# A minibinder against intercellular adhesion protein R

The target is intercellular adhesion protein R from Vibrionaceae, or possibly one domain of it. Its site is a surface of helices and loops, met by two helices of an 80-residue binder. All structures and outcomes here are computed predictions, and none has been measured.

Target sequence: MASHHSQRKAQKRQQILSAAVELFSKQGYGISMDAIALHANVSKQTVYAHFSSKDQLFETCIIEKCVSAGLEMDLEHESRDAHVVLREYGWLFQTMLLGEEAKNTFQNTVRQSDTHPEIARIFLEQGPVRNIERVSSYLKKLVEKGDLPLCEDTVDAAMQLLLMLHGRAVYWAMLGFDAGEDEKTRRNYVYSCVDLFLRGYGYPAERL

Starting binder: MLSKREKQLRAQLKQVEEDLAEDVHAYESFMKELEEADPSELDEEDYEEQEQVIKNTKENLKKSQKKLKEVLKKLKKEQQ

The site includes the target's loop around Ser32, a stretch from Lys44 to Asp55, and a patch from Asp114 to Glu118. Every replacement is in the binder. Each variant is made from the running best, initially the starting design, and compared with it.

## Both helices and the Asp114 patch

The first variant changes aspartate 19 to tryptophan, aspartate 23 to phenylalanine, alanine 26 to glutamine and glutamate 45 to leucine. Computed binding goes down sharply, and no reliable pose emerges. In the starting design, Ala26 packs against the target's Tyr48, the two aspartates graze its Lys54 and Tyr48, and Glu45 pairs with its His5 and Arg8. Added bulk on the first helix or the lost charge on the second could be responsible.

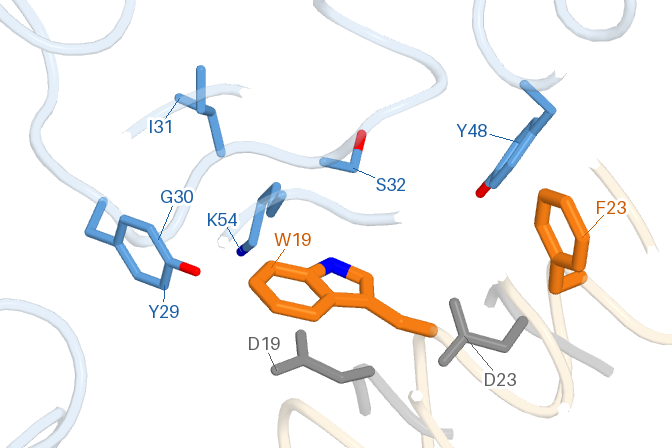
Aspartate 19 to tryptophan and aspartate 23 to phenylalanine, laid onto the earlier pose near target Tyr48 and Lys54, with old side chains gray, new ones orange and target residues blue. In every panel, a dashed line is a polar contact in that particular model; the text goes by what most predictions agree on, which may be fewer bonds.

The next variant combines glutamine 12 to glutamate, glutamate 45 to aspartate, glutamate 48 to aspartate and asparagine 60 to glutamate. Predicted affinity is far lower, with no dependable placement. Gln12 normally hydrogen-bonds to the backbone of target Asp114, and Asn60 rests on target Ser52 and Ser53. Both spots have acidic target residues nearby, which may repel new carboxylates. Shortening residues 45 and 48 might also withdraw them from target His5.

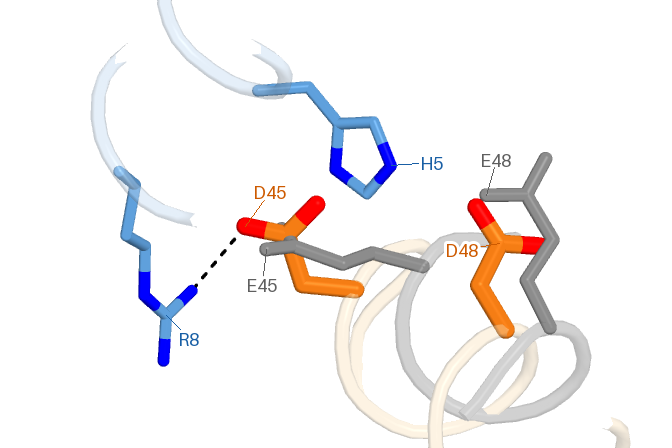
Glutamate 45 to aspartate and glutamate 48 to aspartate, with target His5 and Arg8.

Changing alanine 11 to glycine, on the first helix, is predicted to strengthen binding. Either residue only brushes target Thr115, while the second helix loses contacts, including the salt bridge from Glu45 to target Arg8. The contacts do not explain the gain. This variant becomes the running best.

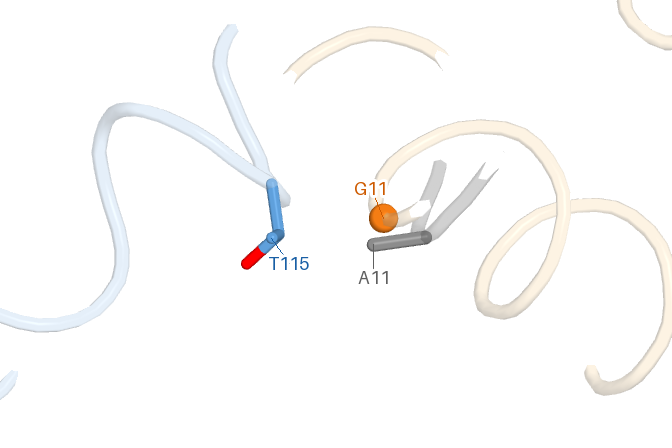
Alanine 11 to glycine, beside target Thr115.

Glutamine 8 to glutamate, glycine 11 to alanine, leucine 20 to methionine and asparagine 60 to aspartate are tried together. They are predicted to weaken binding greatly and leave the pose uncertain. Gln8 has been hydrogen-bonding to target Asp114, and Asn60 to the backbone of target Ser52, whereas Leu20 has no lasting contact. Turning these amides into acids removes their hydrogen-bond donors and probably sets like charges together at Asp114. The group also undoes the favorable glycine, so no single cause stands out.

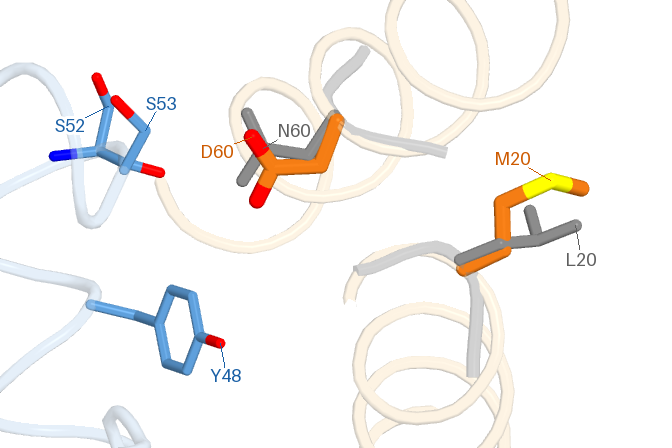
Asparagine 60 to aspartate and leucine 20 to methionine, laid onto the earlier pose with target Tyr48, Ser52 and Ser53.

With glutamine 8 to isoleucine alone, computed binding goes up. The hydrogen bond to target Asp114 disappears, but the branched side chain still packs against that residue. Uncharged packing appears to suffice here, perhaps because an exposed hydrogen bond gains little in competition with water. Ile8 is carried forward.

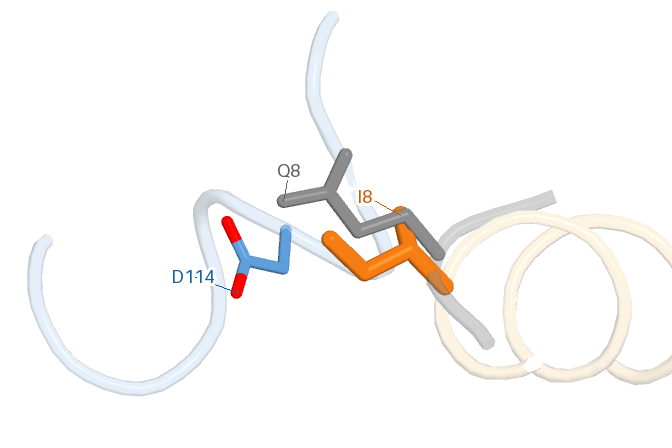
Glutamine 8 to isoleucine, against target Asp114.

## Around Tyr48 and the neighboring loops

On the second helix, glutamate 45 to threonine is paired with asparagine 56 to aspartate. Predicted affinity falls steeply, and the binder finds no convincing pose. By now Glu45 only skims target His5, while Asn56 packs on target Ser52. That makes the new charge at 56 the likelier cause, although it is not tested alone.

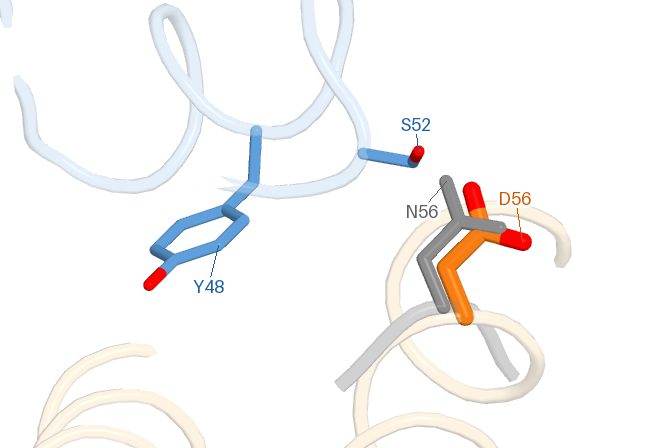
Asparagine 56 to aspartate, near target Tyr48 and Ser52.

Glutamate 22 to phenylalanine with asparagine 56 to serine sends computed binding far down, again without a trustworthy pose. Glu22 packs on target Ser32 and hydrogen-bonds to the backbone of target Met33, a bond phenylalanine cannot make. Serine at 56 may also be too short to cover target Ser52.

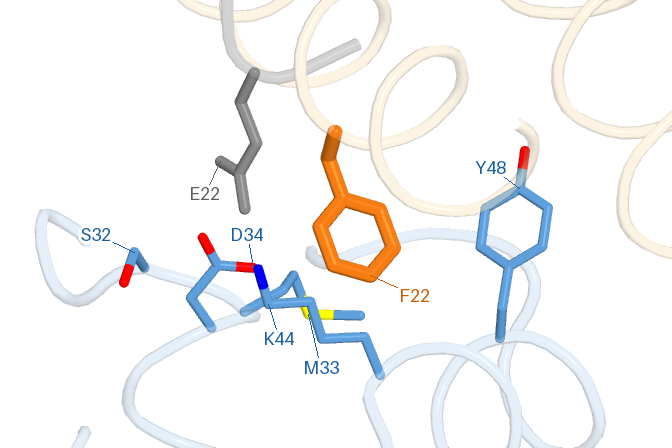
Glutamate 22 to phenylalanine, with target Ser32, Met33 and Asp34.

Glutamate 18 to lysine leaves predicted affinity about the same. The glutamate has no persistent partner, whereas the lysine donates a hydrogen bond to the backbone of target Gly30. The added bond brings no evident benefit, and the running best stands.

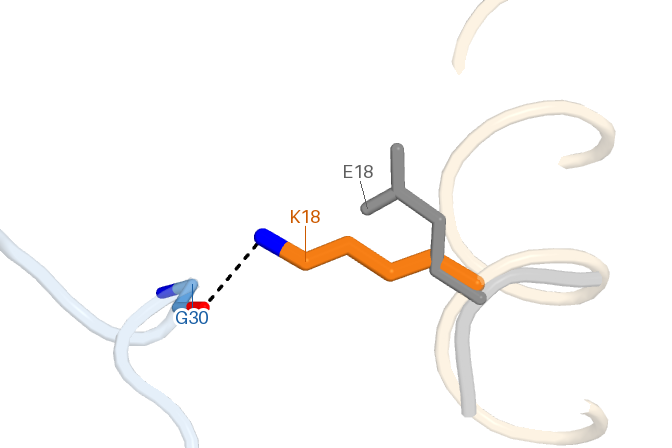
Glutamate 18 to lysine, beside target Gly30.

Replacing phenylalanine 30 with leucine is predicted to weaken binding. Both side chains pack against target Lys44, Gln45 and Tyr48, but the smaller leucine may cover them less fully in this setting. Elsewhere, binder Ser29 and Glu45 gain hydrogen bonds to target Lys44 and His5, while binder Asn60 loses its bond to target Ser52. Phenylalanine stays.

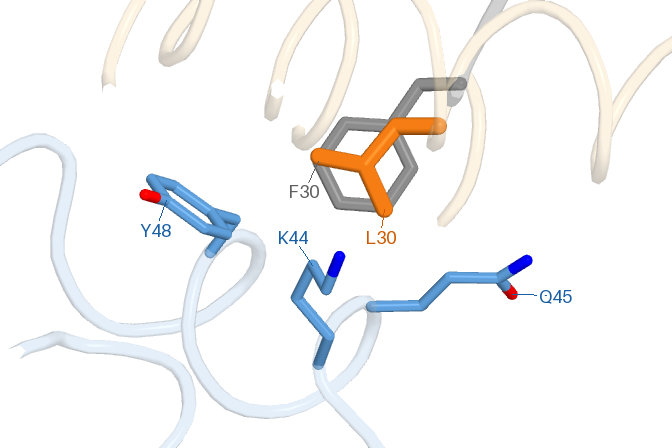
Phenylalanine 30 to leucine, against target Lys44, Gln45 and Tyr48.

When glutamine 50 to methionine accompanies asparagine 56 to tyrosine, predicted affinity is higher. Residue 50 hardly reaches target Gln45 in either form. Tyr56 keeps the packing on target Ser52, and binder Glu49 gains a hydrogen bond to target Gln45. A broad ring may cover the loop better than a small side chain, but the credit belongs to the pair, and both enter the running best.

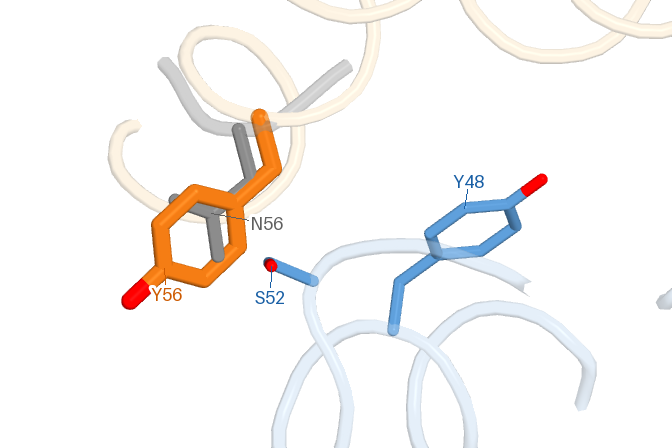
Asparagine 56 to tyrosine, near target Tyr48 and Ser52.

The following variant carries glutamine 15 to asparagine, glutamate 18 to lysine, phenylalanine 30 to leucine and leucine 34 to tyrosine. Computed binding goes up, and all four are kept. Asn15 preserves the hydrogen bond and packing with target His116 and adds a bond to the backbone of target Thr115. Lys18 again reaches target Gly30, Leu30 keeps the phenylalanine's partners, and residue 34 remains without a steady contact.

Binder His25 and Ser29 now hydrogen-bond to target Lys44, and binder Val53 packs on target Gln45, though Glu22 and Glu49 lose their hydrogen bonds to the target. Since Lys18 alone is neutral and Leu30 alone is unfavorable, the gain may come from the other replacements or from the way the group fits its new background.

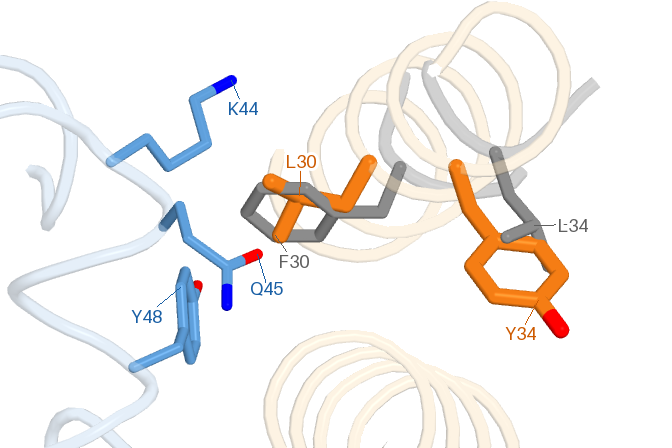
Phenylalanine 30 to leucine and leucine 34 to tyrosine, with target Lys44, Gln45 and Tyr48.

For alanine 26 to glycine, predicted affinity is lower. The alanine's methyl group packs on target Tyr48, while glycine gives up that contact and merely grazes target Lys44. Glycine may loosen the helix too, but unlike at position 11, it here removes a group that rests on the target. Ala26 is retained.

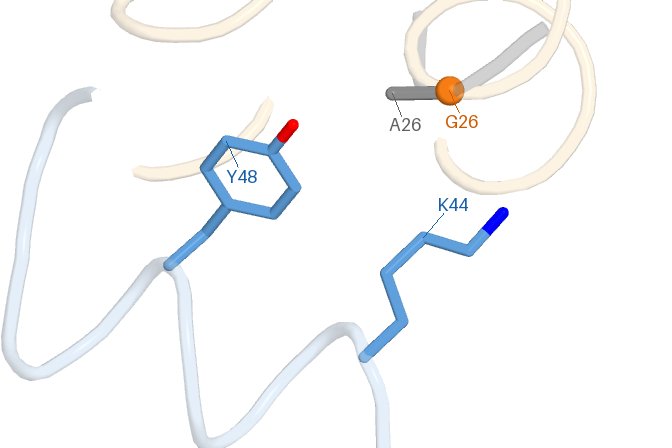
Alanine 26 to glycine, near target Lys44 and Tyr48.

## The second helix and the Lys44 side

Glutamate 59 to alanine with leucine 61 to tyrosine leaves computed binding essentially level. Neither position holds a contact with the target before or after, which probably explains why such different side chains are tolerated. The pair is not adopted.

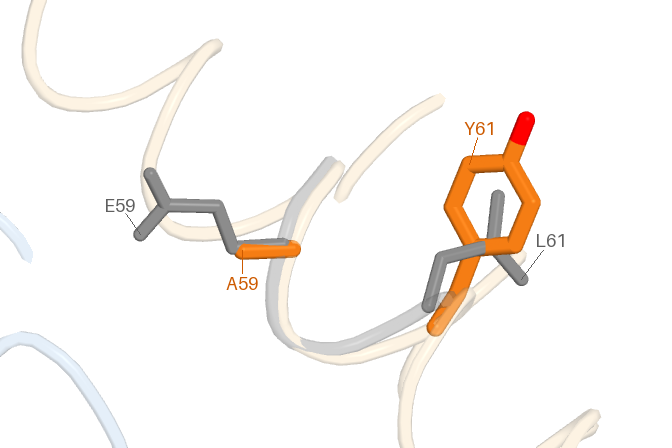
Glutamate 59 to alanine and leucine 61 to tyrosine, with no target residue close enough to draw.

Glutamate 48 to alanine makes no appreciable difference to predicted affinity and is not kept. Neither side chain engages the target steadily, so this charge seems dispensable.

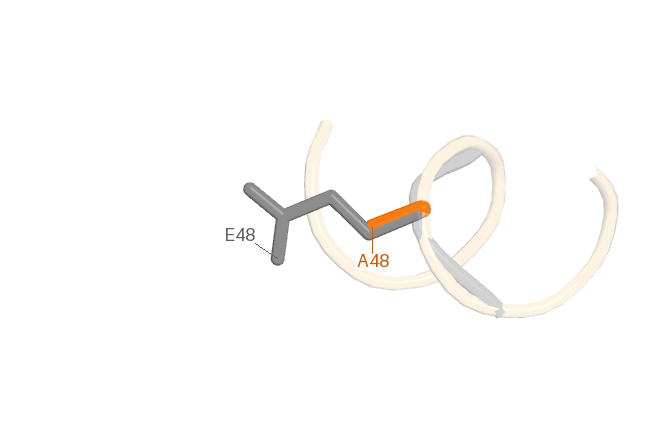
Glutamate 48 to alanine, with no target residue near enough to show.

With isoleucine 54 to alanine and lysine 62 to glutamate, computed binding hardly moves. Both positions lack stable target contacts throughout. Binder Tyr34 and Glu49 pick up contacts with target Gln45, while binder Val53 loses its packing there and Leu30 leaves target Tyr48. These shifts may offset one another, and the running best is unchanged.

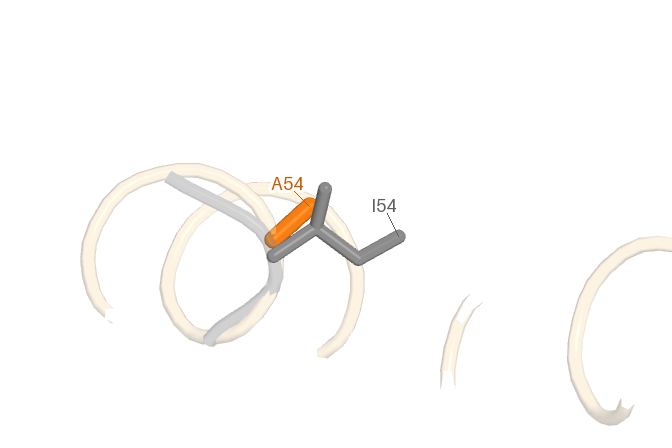
Isoleucine 54 to alanine, with no target residue within drawing range.

Histidine 25 to aspartate, together with glutamate 48 to alanine, gives about the same predicted affinity. The histidine's hydrogen bond to target Lys44 becomes a salt bridge, but the aspartate also sits near the like charge of target Asp34. Attraction and repulsion plausibly cancel, and residue 48 still has no lasting contact. Neither replacement is carried forward.

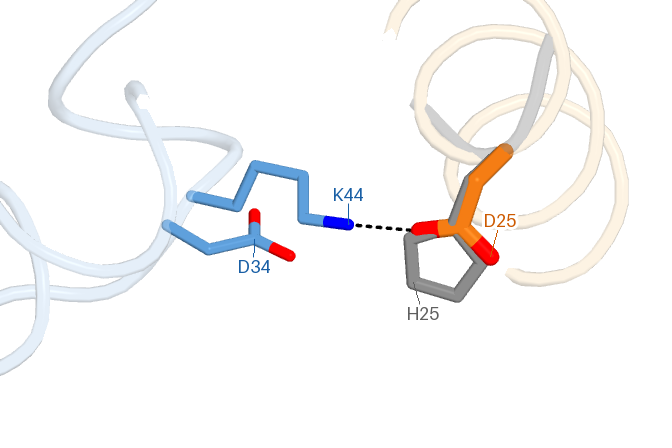
Histidine 25 to aspartate, with target Asp34 and Lys44.

## The interface as a whole

The overall best is the variant that introduces Asn15, Lys18, Leu30 and Tyr34 on top of Ile8, Gly11, Met50 and Tyr56. Its predicted affinity is far higher than that of the starting design, and its interface is modelled with confidence.

Final binder: MLSKREKILRGQLKNVEKDLAEDVHAYESLMKEYEEADPSELDEEDYEEMEQVIKYTKENLKKSQKKLKEVLKKLKKEQQ

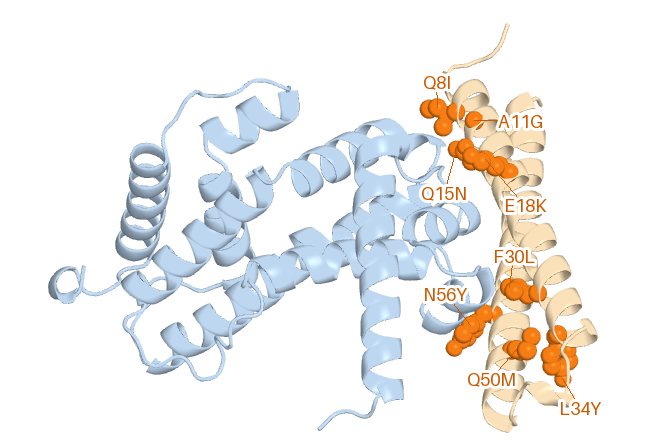
The final complex, with the target pale blue, the binder pale orange and side chains that differ from the start as orange spheres.

At the target's Asp114–Pro117 patch, the predictions favor an uncharged binder face: nonpolar packing at position 8, glycine at 11, and amides at 12 and 15 that hydrogen-bond to the backbone and His116.

Around target Tyr48, they favor packing by binder Ala26, Val53, Thr57 and a hydrophobic residue at 30, where leucine is preferred only in combination with other replacements. Polar side chains at binder positions 25 and 29 meet target Lys44, and binder Glu22 rests on target Ser32. At the target's Ser52 loop, the preferred design has tyrosine at 56, introduced with Met50, and a neutral hydrogen-bonding amide at 60.

The predictions argue against removing the methyl group at binder position 26. They also caution against acids at 8, 12, 56 and 60 and large rings at 19, 22 and 23, although these are tested only in groups. Replacements at 48, 54, 59, 61 and 62, which lack steady target contacts, offer no predicted gain, and an extra hydrogen bond or salt bridge does not by itself ensure stronger computed binding.